Designing a minibinder against barstar

A tyrosine sits on a strand of barstar, with leucines and prolines nearby, offering a binder both an aromatic face to lie against and a hydroxyl to hydrogen bond with. The target here was this barnase inhibitor from Gimesia, and the binder was a 78-residue helical miniprotein. Every structure and outcome below is a computational prediction, and nothing was measured in an assay.

Target sequence: MNQLIVSVDPSRMENPDLDMRYDLFDFLDELFPDMLQDGGYDYAGTQPLLLIFIEISKESPRLQLDSLLEAIQSYQRFGADFKNAIQVFIDSVDSDPVNSYPDS

Starting binder: SEEELEKMEELHEIKDLLFMRIVQLERAVAESEDEEDLGELREILEETREVFEKIRKVLRKHPKIVRKVRKRLRKRRR

That tyrosine is barstar's Y43. At the start, the binder's first helix reached it through K15, D16 and F19, and its second through F52 and R56. The third helix met barstar's Y22, D26 and D38. A script made each mutant from the best design so far, the incumbent, and all changes were to the binder.

The first mutant carried R49W, replacing a second-helix arginine that hydrogen bonded to the backbone of barstar's T46. It ranked lower than the start. The tryptophan lay against the target's G45 and P48, but the hydrogen bond went and binder F52 lost contact with P48, suggesting a poor trade.

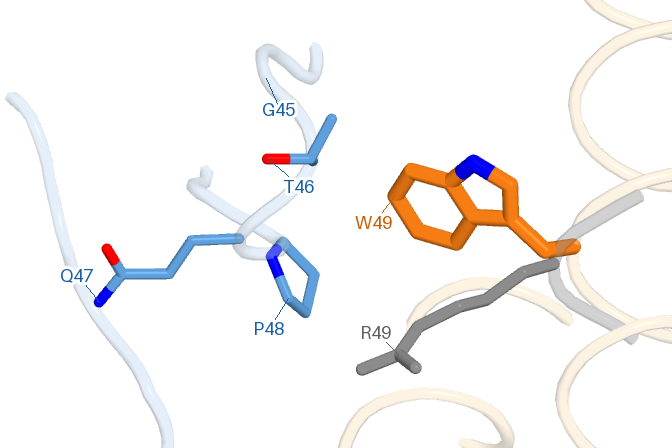
R49W near barstar's G45, T46, Q47 and P48, with the old side chain gray, the new one orange and target residues blue. The close-ups each come from a single predicted structure, whose polar contacts are dashed; the text follows the consensus of the predictions, so the two can differ.

Next came R56M and R70Q. On the second helix, R56 had bonded to the backbone of barstar's Y43, while R70 on the third only grazed its Y41. The pair ranked higher and became the incumbent. Methionine rested on Y43, glutamine lay against Y41 and bonded to its backbone, and binder R60 gained a salt bridge to the target's D42. Either change could have helped by improving the fit around these tyrosines.

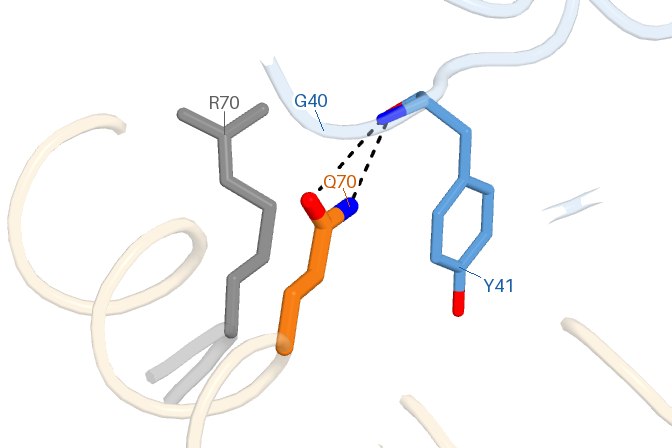
R70Q beside barstar's G40 and Y41.

F19L and M20V shrank two first-helix neighbors. F19 had nestled among barstar's P10, L18, Y43, P48, L49 and L50, and M20 touched its P16 and L18. This mutant ranked far lower. Leucine no longer reached P10, L49 or L50, valine lost P16, and binder D16 lost its hydrogen bonds to the target's Y41 and Y43. The smaller side chains probably left a hydrophobic hollow underfilled.

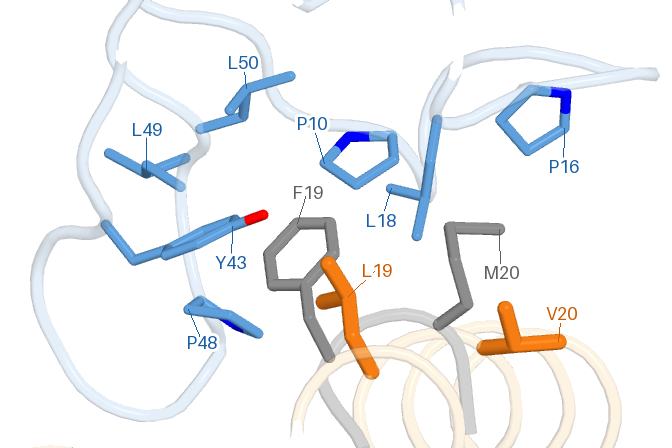
F19L and M20V among barstar's P10, P16, L18, Y43, P48, L49 and L50.

R77W replaced a third-helix arginine that touched barstar's Y22 and formed salt bridges with its D19, D23 and D26, but also sat near the target's own R77. The result ranked higher and was kept. Tryptophan covered D19, Y22 and D23 and hydrogen bonded to D19. A broad ring and relief from like-charge repulsion may have outweighed the lost salt bridges.

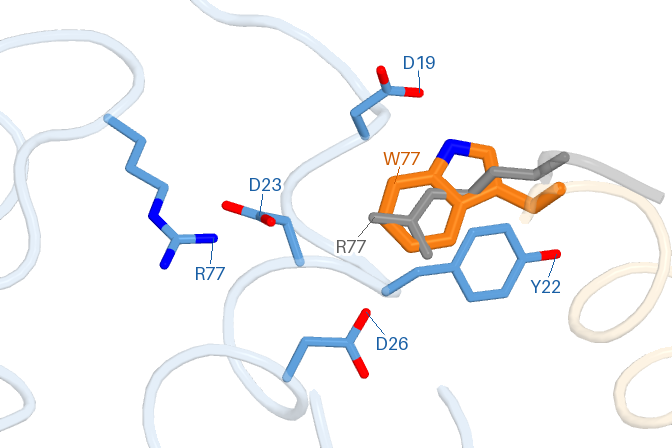
The binder's R77W with barstar's D19, Y22, D23, D26 and R77.

E26I, E53Q and L73D put one change in each helix. The old residues had only brushed barstar: E26 at T46 and Q47, E53 at G45, and L73 at Y22. Ranking higher, this mutant took over as incumbent. Isoleucine settled against the target's S11 and Q47, and glutamine bonded to its G45 backbone, while D73 stayed peripheral. Turning glancing contacts into closer ones plausibly helped, though no single change can claim the gain.

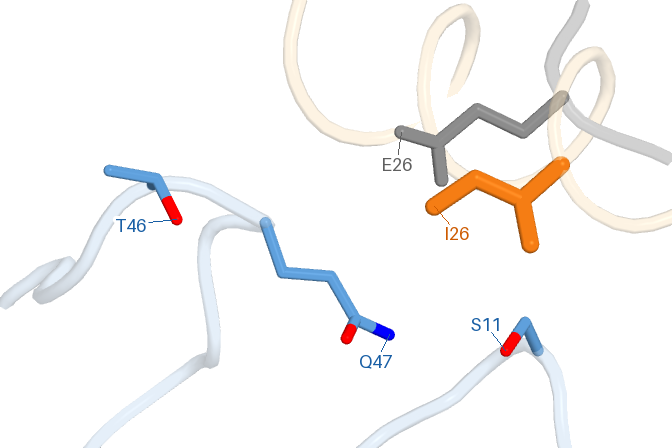
E26I near barstar's S11, T46 and Q47.

Another mutant combined F19L, V23K and D73T. F19 had filled its hollow, V23 lay on barstar's P10 and S11, and D73 skimmed its Y22. The combination ranked far lower, and no reliable bound arrangement emerged. Shrinking the phenylalanine while adding a charge nearby may have spoiled the nonpolar patch, but there were no contacts to confirm it.

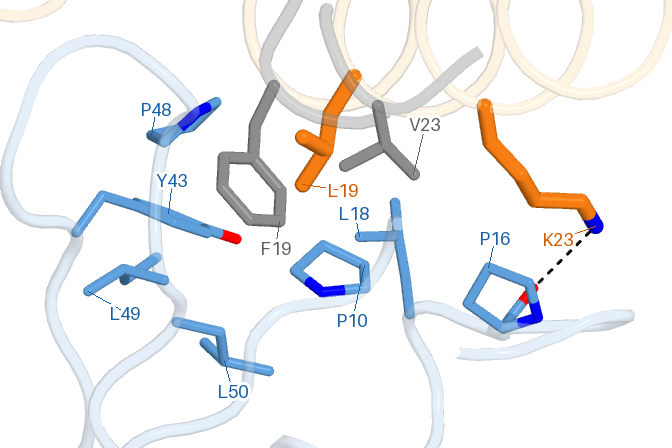
F19L and V23K with barstar residues including P10, L18, Y43 and P48.

V23A trimmed that same valine, and R49K replaced an arginine now bonded to the backbone of barstar's T46 and Q47. The ranking hardly moved, so the incumbent stayed. Alanine still touched the target's P10 and S11, and lysine touched Q47 without the hydrogen bonds. Those bonds therefore seemed dispensable, at least in this pairing.

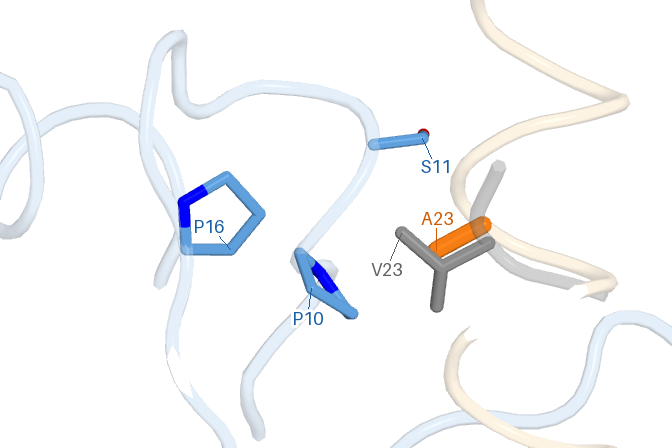
V23A beside barstar's P10, S11 and P16.

With K15F, a ring replaced a first-helix lysine that hydrogen bonded to barstar's Y41 and leaned on its Y43. It ranked about level and was not adopted. Phenylalanine kept the Y43 contact, and binder H12 and D73 picked up contacts that perhaps offset the lost bond.

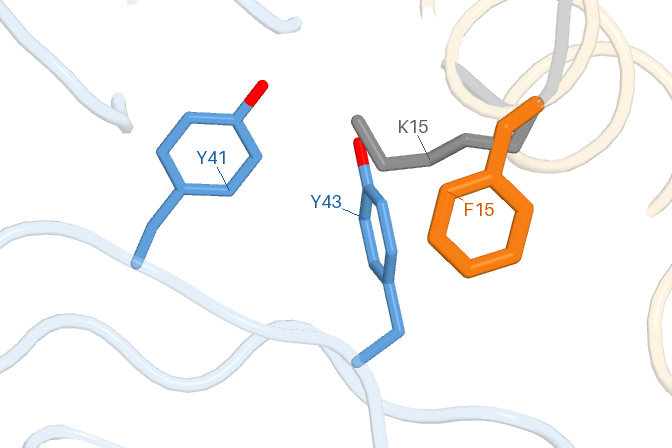
K15F with barstar's Y41 and Y43.

I26E and Q70R restored two starting residues. I26 had rested on barstar's S11 and Q47, and Q70 had bonded to its Y41 backbone. Together the reversions ranked lower. Glutamate made only faint contact, and arginine touched Y41 without the hydrogen bond. Either loss could account for the drop.

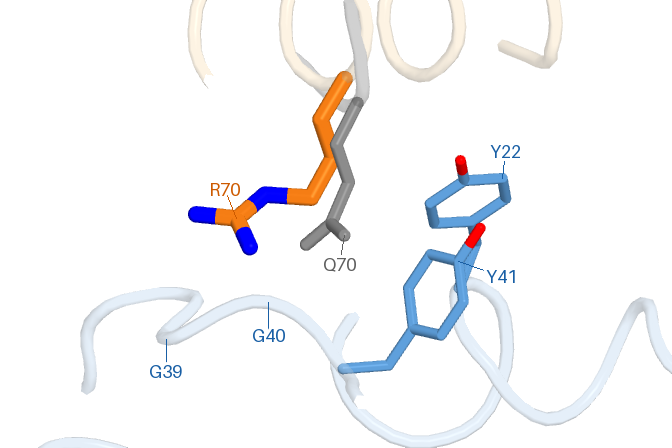
Q70R near barstar's Y22, G39, G40 and Y41.

D16Q altered a first-helix aspartate that touched barstar's L18, formed a salt bridge with its R21 and hydrogen bonded to both Y41 and Y43. The mutant ranked lower. Glutamine still hydrogen bonded to R21 and both tyrosines, but a neutral amide cannot form a salt bridge. The missing charge was the likely cost, perhaps along with the extra length.

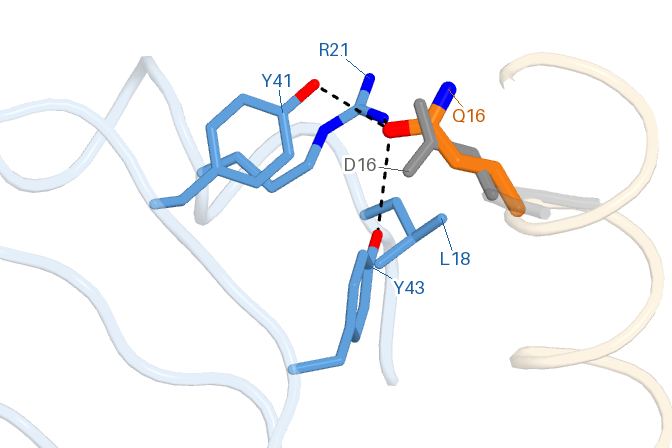
D16Q among barstar's L18, R21, Y41 and Y43.

V23L, R27L and R49M came together. V23 had touched barstar's P10 and S11, while R27 bonded to its loop backbone at M13 and E14, and R49 at T46 and Q47. This set ranked below the incumbent. Both leucines touched the target's S11 and methionine met its P48, but the backbone bonds vanished and binder F19 lost barstar's L50. Nonpolar side chains may have suited these polar loop edges less well.

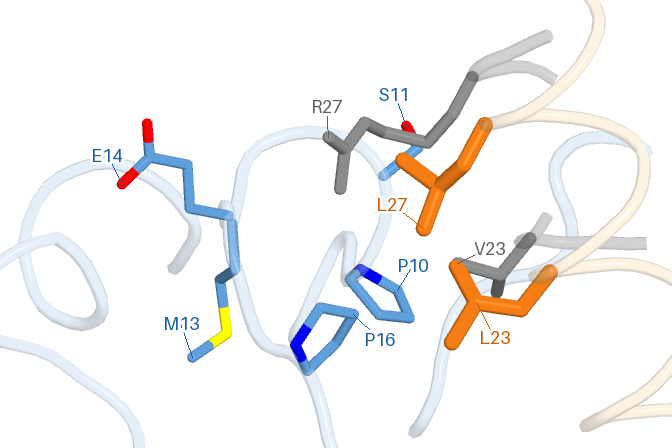
V23L and R27L near barstar's P10, S11, M13, E14 and P16.

R27K changed only the first-helix arginine that lay on barstar's S11 and bonded to its M13 and E14 backbone. It ranked much the same, leaving the incumbent in place. Lysine reproduced those contacts, so either long, positive hydrogen bond donor appeared to serve.

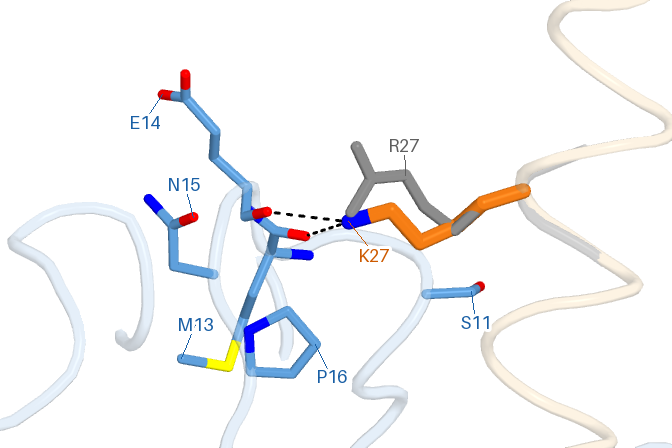
R27K beside barstar's S11, M13, E14, N15 and P16.

Then came I26Q, F52W and K57R. I26 had touched barstar's S11 and Q47, F52 spanned its Y43 and P48, and K57 had no lasting partner. The trio ranked far lower. Glutamine bonded to the Q47 backbone and tryptophan kept both of the phenylalanine's partners, but binder D16 and F19 each lost some packing. The larger ring may have nudged the first helix, though the contacts do not clearly explain so large a fall.

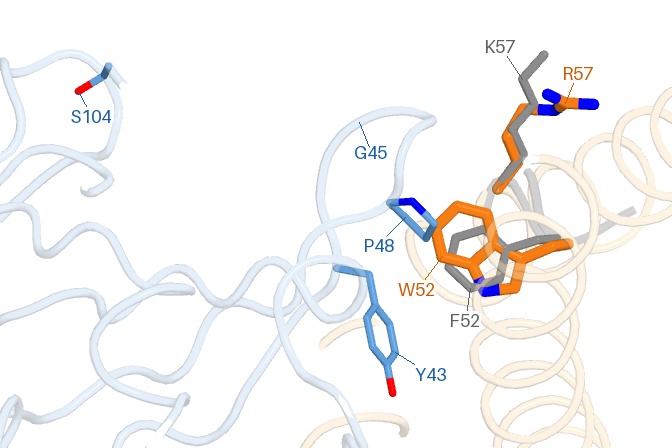
F52W and K57R with barstar's Y43, G45, P48 and S104.

R27Y, F52L and D73Q changed the residues that met barstar's M13 and E14 backbone, its Y43 and P48, and, faintly, its Y22. A far lower ranking followed. Tyrosine bonded to the target's backbone at P10 and M13, and glutamine bonded to Y22 and Y41, but leucine fell short of Y43. Losing that aromatic contact is one plausible cause among the three changes.

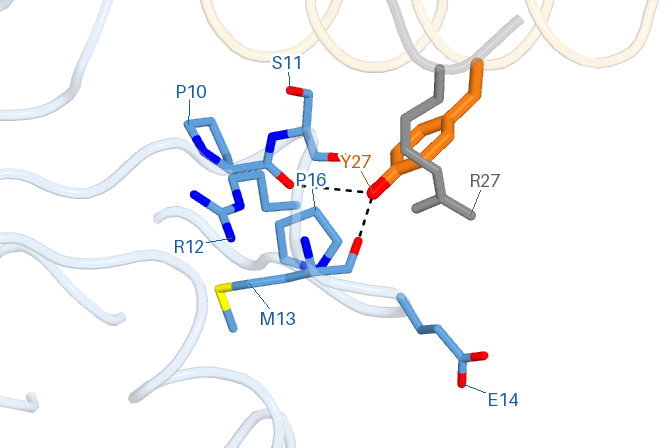
R27Y near barstar's P10, S11, R12, M13, E14 and P16.

R49Y and Q70F put rings in place of two residues that bonded to barstar's backbone, R49 at T46 and Q47 and Q70 at Y41. They ranked far lower. Tyrosine found backbone bonds at the target's G45 and T46, yet binder F52 lost barstar's P48, and F70 touched Y41 without a bond. Crowding at the loop may have compounded that missing bond.

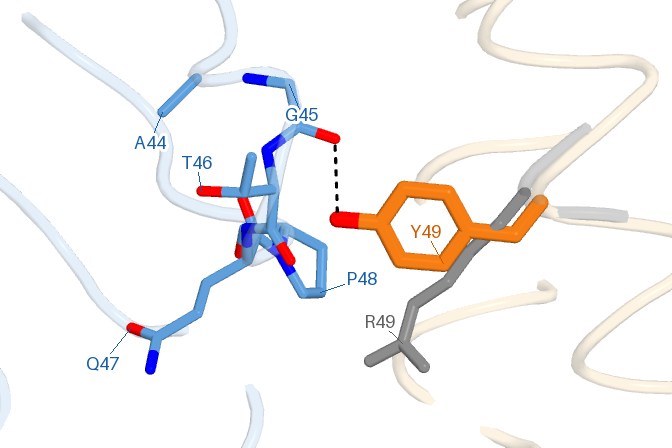
R49Y along barstar's A44, G45, T46, Q47 and P48.

R49W and Q70M replaced the same two backbone partners, joined by D73N at the fringe of barstar's Y22. This mutant ranked lower. Tryptophan spread over the target's T46, Q47 and P48, methionine touched Y41 without bonding, and asparagine remained marginal. As with every ring tried at position 49, binder F52 lost P48, hinting that the two side chains competed for space.

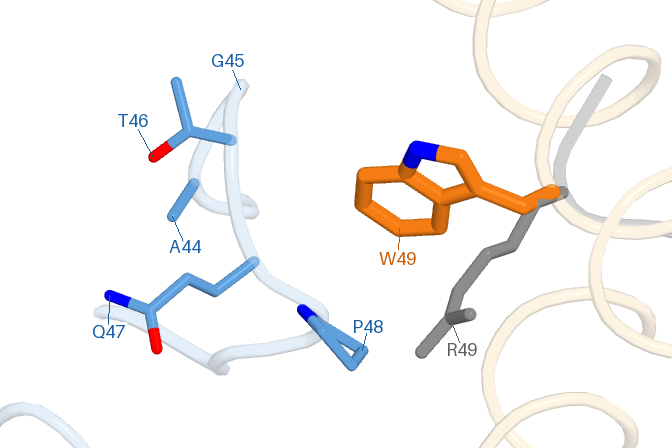
R49W along barstar's A44, G45, T46, Q47 and P48.

D16W put tryptophan where aspartate had linked barstar's R21, Y41 and Y43. It ranked far lower, and the binder could not be placed on the target with confidence. A bulky, neutral ring probably could neither fit this polar cluster nor satisfy it.

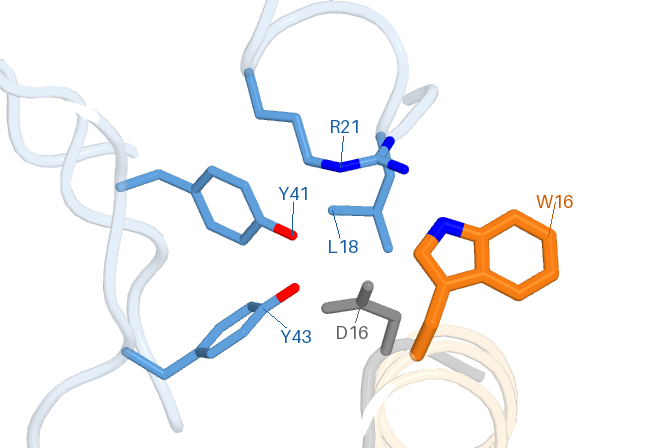
D16W with barstar's L18, R21, Y41 and Y43.

D16N arrived with F52L and R60H. D16 had held that same cluster and F52 lay on barstar's Y43 and P48, while R60 by now had no consistent contact. The mutant ranked far below the incumbent. Asparagine kept the hydrogen bonds without the salt bridge, leucine again missed Y43, and histidine bonded to the target's D42. The new bond apparently could not make up for the losses.

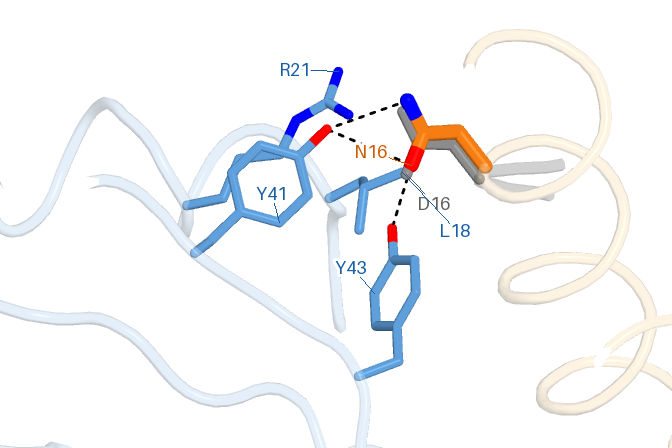
D16N among barstar's L18, R21, Y41 and Y43.

Q53S shortened a second-helix glutamine that bonded to the backbone of barstar's G45. The ranking was essentially unchanged, and the incumbent remained. Serine made no lasting contact, which suggests that this bond contributed little.

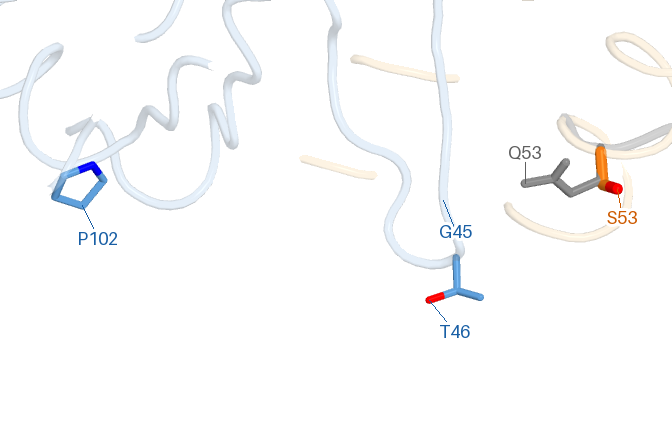
Q53S near barstar's G45, T46 and P102.

The best design overall was the fifth mutant, carrying E26I, E53Q, R56M, R70Q, L73D and R77W. It ranked far higher than the start, with a confidently predicted interface.

Final binder: SEEELEKMEELHEIKDLLFMRIVQLIRAVAESEDEEDLGELREILEETREVFQKIMKVLRKHPKIVRKVQKRDRKRWR

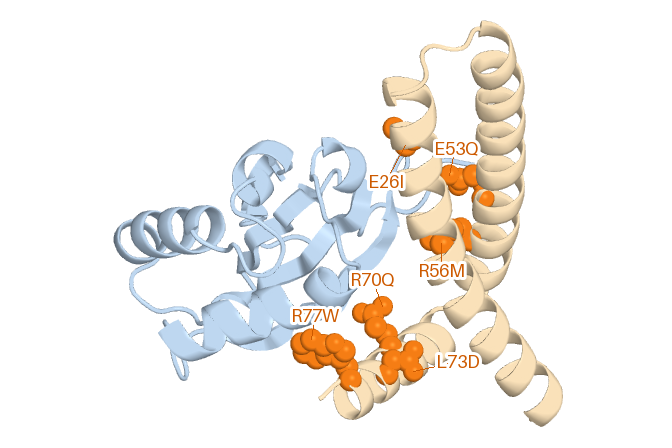
The final complex, with barstar pale blue, the binder pale orange and side chains that differ from the start as orange spheres.

Against barstar, the predictions favor a binder built around the target's Y43. They prefer aspartate at binder position 16, pairing with barstar's R21 and bonding to Y41 and Y43. They also appear to favor phenylalanine at 19 to fill the hydrophobic hollow and at 52 to span the target's Y43 and P48, though both were only changed alongside other residues.

Around that core, the predictions favor tryptophan at binder position 77 and, on evidence from combined changes, isoleucine at 26, methionine at 56 and a backbone-bonding glutamine at 70. Arginine or lysine suited 27 and 49, while 15, 23 and 53 tolerated phenylalanine, alanine and serine respectively. The changes to avoid, by these predictions, are removing the charge at 16, shrinking 19, resizing 52 and placing a ring at 49.